# Substitutions in a minibinder against a Caenorhabditis C-type lectin domain protein

The target is a C-type lectin domain-containing protein from Caenorhabditis, and the sequence used may represent just one domain. The site combines a largely nonpolar helical stretch near its C-terminus with neighbouring loops that offer aromatic side chains and backbone hydrogen-bonding groups. A 71-residue minibinder faces it with two helices and a loop. All structures and binding effects described here come from computation, not experiment.

Target sequence: MIFHLILVYFLISFVQAQNKCITNDDDRYIDGACFTFFNIPLNFTAAQEYCQHHAPSAWSILAKETSDTQAIWLAKIAVTEFEMNSGYFWIGVYRETTYDNFKTMDGFYLRYQRFAVMNPSMNYVAARTSDGKWYTLPEERRLPFVCSYYPTNVVQTAANAPRVLKSLKELFYL

Starting binder sequence: MTAEEEIMEELAEIARQVLRKRDPSAEVDVRWGRDEDGSPYLLDAVKGVRIPFLPGEQYLDLIFKAMRARQ

Each round modifies the current lead, initially the starting design, and is compared with it. Substitutions always refer to the binder.

## Round 1: I7V/D61V

Binder I7, in helix 1, rests against target A161, while D61, in helix 2, hydrogen-bonds to target W59. The variant comes out far behind in the prediction, with no reliable pose. Valine shortens the first side chain and removes the polar group of the second, but this round cannot separate the effects.

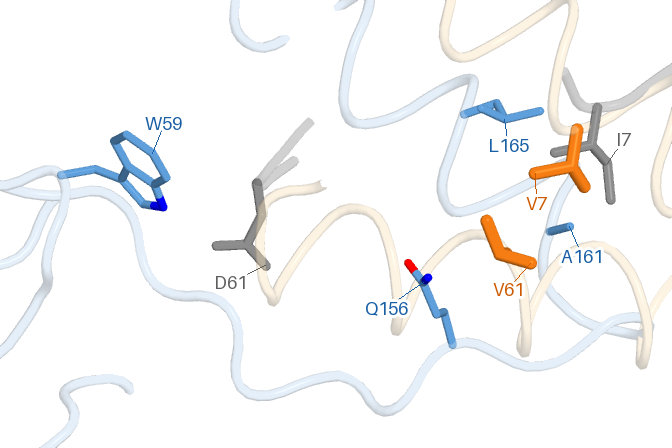
I7V/D61V overlaid on the earlier pose near target W59, Q156, A161 and L165, with old side chains gray, new ones orange and target residues blue. The close-ups each come from a single predicted structure, whose polar contacts are dashed; the description keeps to bonds found in a majority of the models.

## Round 2: R22Q

Binder R22, in helix 1, hydrogen-bonds to the backbone of target D106 and lies against G107 and F108. R22Q is inferior by the score, and its placement is uncertain. Shorter, uncharged glutamine may fail to reach this loop as arginine does.

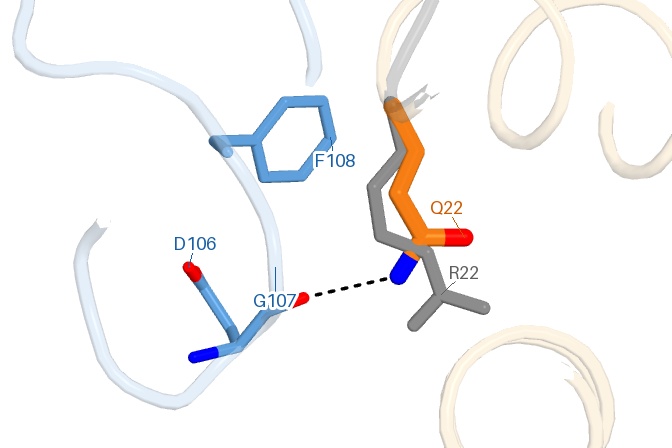
R22Q beside target D106, G107 and F108.

## Round 3: E10K/E57L

Binder E10, in helix 1, contacts target L165 and forms a salt bridge with K169; loop residue E57 only grazes target Q156. The prediction puts the pair far behind, without a dependable pose. Lysine at position 10 could repel target K169, although the loss of the loop's acidic side chain may also contribute.

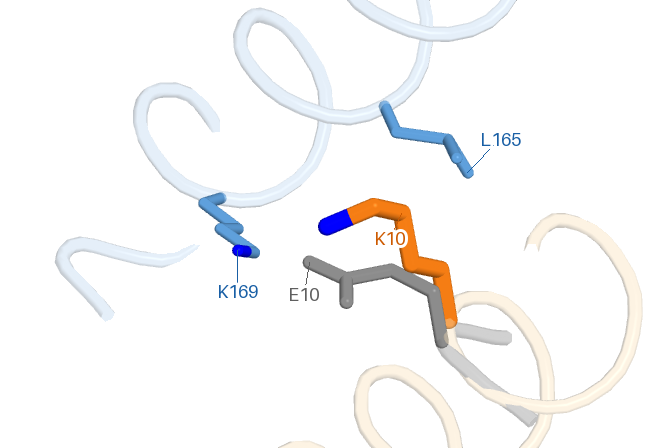
E10K overlaid on the earlier pose near target L165 and K169.

## Round 4: I14T/F53Y

Binder I14, in helix 1, packs against target L168 and K169, whereas F53, in the loop, has no persistent target contact. This variant comes out ahead in the prediction and becomes the current lead.

T14 retains only the contact with target K169, Y53 hydrogen-bonds to target Q156, and binder V18 loses touch with target L174. The added bond may help, as may a smaller, polar residue beside the lysine; neither substitution is tested alone.

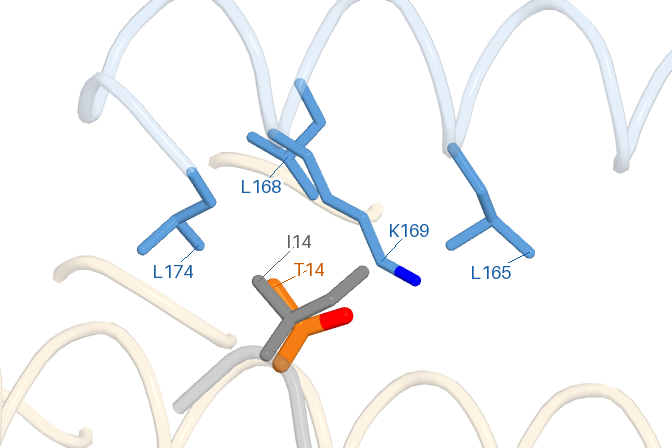
I14T among target L165, L168, K169 and L174.

## Round 5: D61V

D61V now alters, on its own, the helix 2 aspartate that hydrogen-bonds to target W59. By the score it is greatly inferior, and no convincing complex emerges. Valine's side chain cannot accept a hydrogen bond and is less suited to a helix than many others. This substitution could also account for round 1.

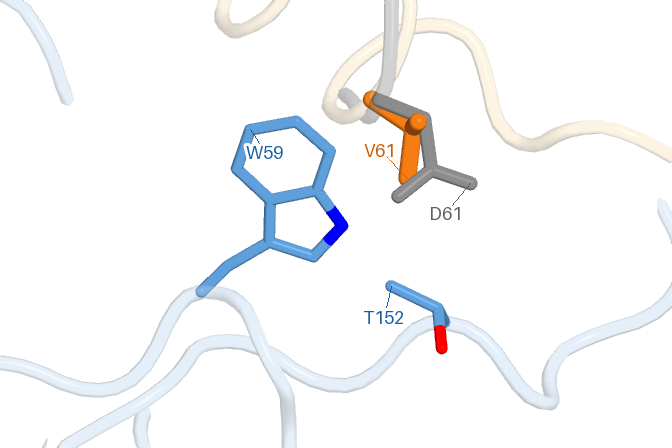
D61V near target W59 and T152.

## Round 6: F64Y

Binder F64, in helix 2, packs against target W59 and F172. F64Y comes out far ahead in the prediction and is carried forward.

Tyrosine keeps the same partners, so the contacts do not explain the gain. One possibility is that its hydroxyl suits a partly exposed edge while the ring preserves the aromatic packing.

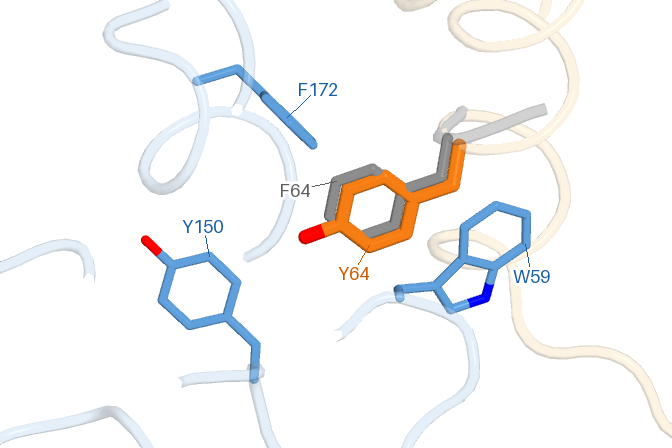
F64Y with target W59, Y150 and F172.

## Round 7: E10L/D61V

Binder E10 touches target L165 and pairs with K169, and D61 hydrogen-bonds to target W59. The variant is far inferior by the score and cannot be placed reliably. Both carboxylates give way to hydrocarbon, but D61V alone produces a large drop, so little can be inferred about leucine at position 10.

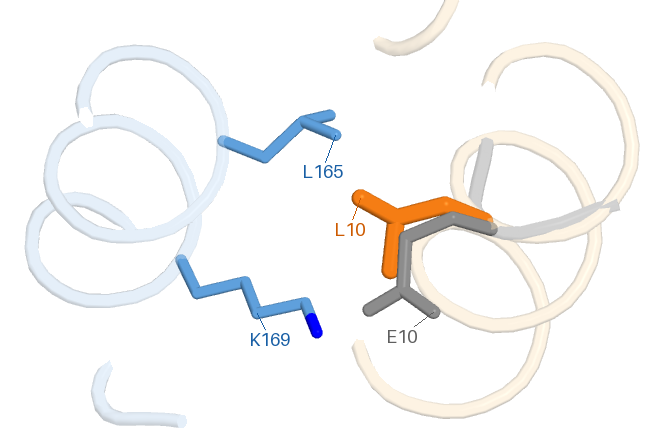
E10L overlaid on the earlier pose near target L165 and K169.

## Round 8: T14E/Y59F/K65E

Binder T14 contacts target K169. In helix 2, binder Y59 lies against target Q156, A161, V164 and L165 and bonds to Q156 through its own backbone, while K65 rests on target W59.

The combination falls far behind in the prediction, leaving the pose unresolved. Phenylalanine keeps the ring but lacks the hydroxyl, and the glutamates make the binder more acidic. Any of these changes could be responsible.

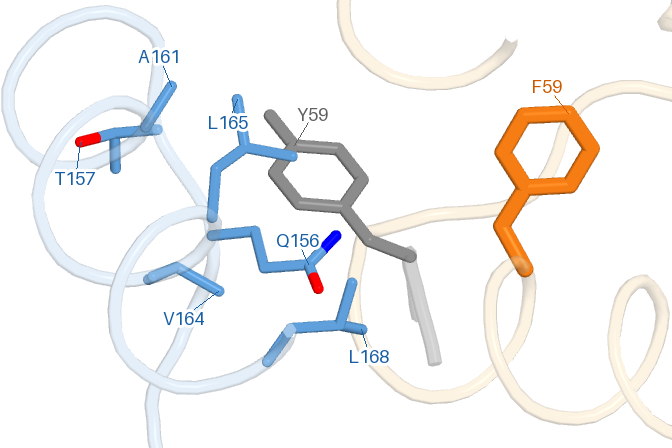
Y59F overlaid on the earlier pose near target Q156, T157, A161, V164, L165 and L168.

## Round 9: I7V/A15V/L62F

Binder I7 touches target A161; A15 in helix 1 and L62 in helix 2 make no sustained target contact. The variant is superior by the score, and all three substitutions enter the current lead.

V7 meets target A158 as well as A161, while V15 and F62 still make no lasting contact. Binder Q17 gains a hydrogen bond to target K169, the E57 backbone bonds to target Q156, and L60 packs against target T152. The E10 salt bridge disappears, as do the contacts of binder Y53 and Q58 with target Q156. Altered packing within the binder may reseat it slightly, but no single substitution can be credited.

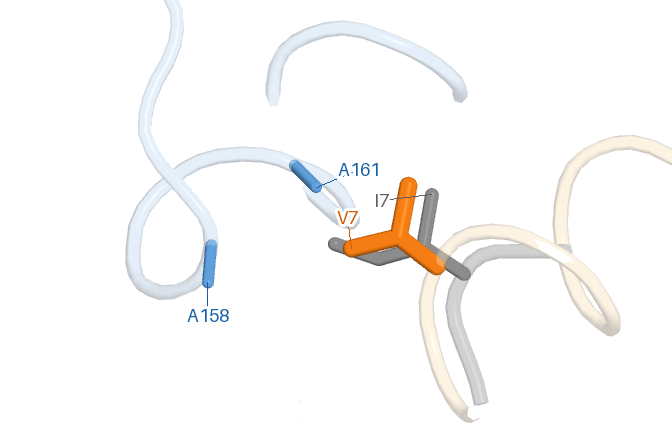
I7V beside target A158 and A161.

## Round 10: Y59N

Binder Y59 spans target Q156, A161, V164 and L165, with a backbone hydrogen bond to Q156. Asparagine here comes out far behind in the prediction, and no trustworthy pose is found. Its small polar side chain probably leaves this mostly nonpolar patch uncovered.

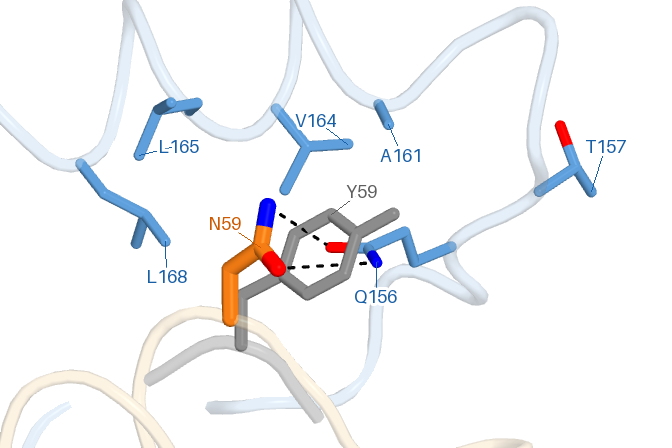
Y59N near target Q156, T157, A161, V164, L165 and L168.

## Round 11: Q58R

In the current lead, loop residue Q58 hydrogen-bonds to the backbone of target T152 and V154 and packs against T152. Q58R proves inferior by the score.

Arginine bonds instead to the backbone of target Y150 and P151, and binder L60 loses its contact with target T152. The longer side chain seems to overshoot the groups that glutamine matches.

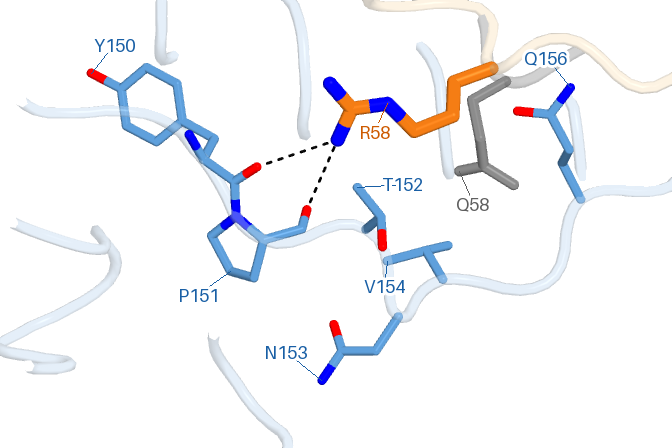
Q58R alongside target Y150, P151, T152, N153, V154 and Q156.

## Round 12: E57Q/Y64I/M67G

The binder's E57 backbone bonds to target Q156. In helix 2, Y64 contacts target W59 and F172, and M67 contacts target F108 and F172.

In the prediction this variant trails by a wide margin, with no settled pose. Losing the ring and the methionine side chain plausibly strips packing from target F172, and glycine may loosen the helix. The individual contributions remain unknown.

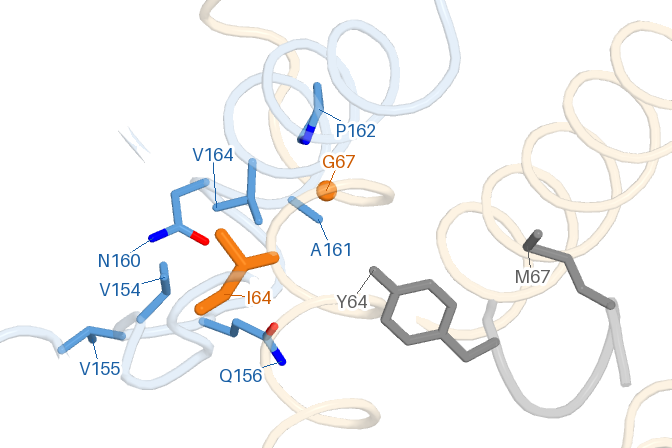
Y64I/M67G overlaid on the earlier pose, with target V154, V155, Q156, N160, A161, P162 and V164 drawn.

## Round 13: E57D

Loop residue E57, whose backbone hydrogen-bonds to target Q156, is shortened with its charge preserved. E57D comes out behind in the prediction.

D57 only brushes target Q156. Binder Q58 and I63 gain contacts with target Q156 and L168, respectively, but L11 loses target L165, L60 loses target L171, and Q17 no longer bonds to target K169. Aspartate may favor a different loop conformation that shifts both helices.

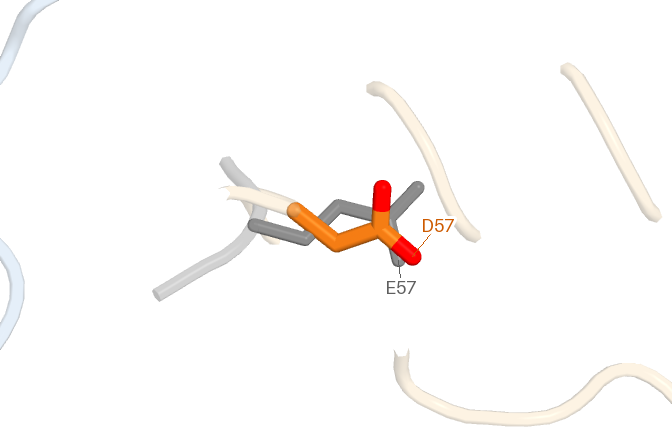
E57D, with no target residue near enough to be drawn.

## Round 14: A3P/Q17N/K21M

All three positions lie in helix 1. Binder A3 scarcely meets target A158, Q17 bonds to target K169 and touches L174, and K21 lies against target F108, Y173 and L174.

The score rates the variant far inferior, and its pose is indeterminate. Asparagine may be too short, methionine removes a charge near the target's C-terminus, and proline could alter the start of the helix. These explanations cannot be distinguished.

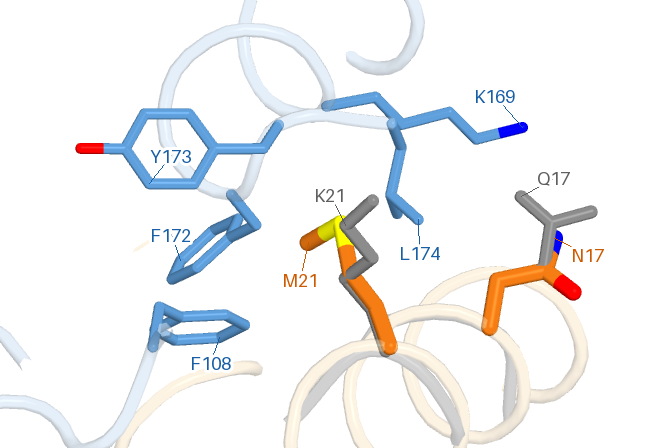
Q17N/K21M overlaid on the earlier pose near target F108, K169, F172, Y173 and L174.

## Round 15: Q58E/K65S

Binder Q58 touches target T152 and bonds to the backbone of T152 and V154, while K65 packs against target W59. This pair comes out behind in the prediction.

E58 still touches target T152 but loses the hydrogen bonds, consistent with a carboxylate's inability to donate them. S65 hardly reaches target W59. Either loss could matter.

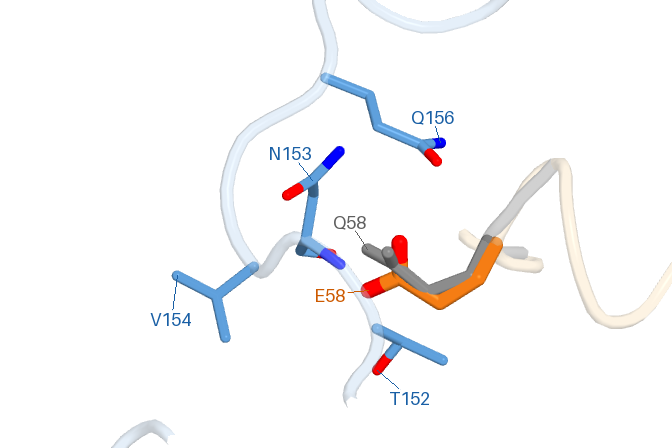
Q58E alongside target T152, N153, V154 and Q156.

## The best design and what the target favors

The best design is the round 9 lead, carrying I7V/I14T/A15V/F53Y/L62F/F64Y. It is far superior to the start by the score, and its interface is predicted with confidence.

Final binder sequence: MTAEEEVMEELAETVRQVLRKRDPSAEVDVRWGRDEDGSPYLLDAVKGVRIPYLPGEQYLDFIYKAMRARQ

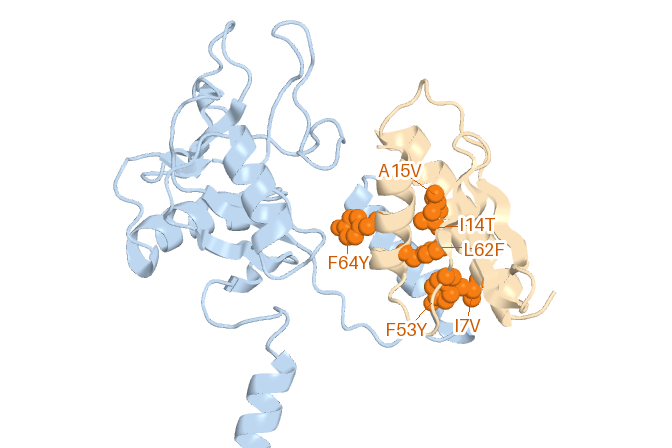
The whole final complex, with the target pale blue, the binder pale orange and side chains differing from the start as orange spheres.

The predictions favor a nonpolar centre with well-matched polar edges. Binder Y59 covers the patch around target A161, V164 and L165, flanked by V7 and L11. Binder V18, L60, I63, Y64 and M67 gather around target F172. Single substitutions support tyrosine over asparagine at position 59 and over phenylalanine at 64; the other nonpolar preferences rest on modelled contacts or combined changes.

At the edges, the predictions favor aspartate at 61 for bonding to target W59, glutamine at 58 for the backbone of target T152 and V154, glutamate at 57 in the loop, and arginine at 22 against target G107 and F108. Binder T14 and Q17 meet target K169, while the long K21 and K65 side chains lie against target aromatics. The salt bridge from binder E10 appears dispensable, since the best design lacks it.

On these predictions, the changes to avoid are valine at 61, a small polar residue at 59, shorter side chains at 22 or 57, and arginine at 58. Reversing the charge at 10 and removing bulk at 64 and 67 also look unfavorable, though each is seen only alongside other substitutions.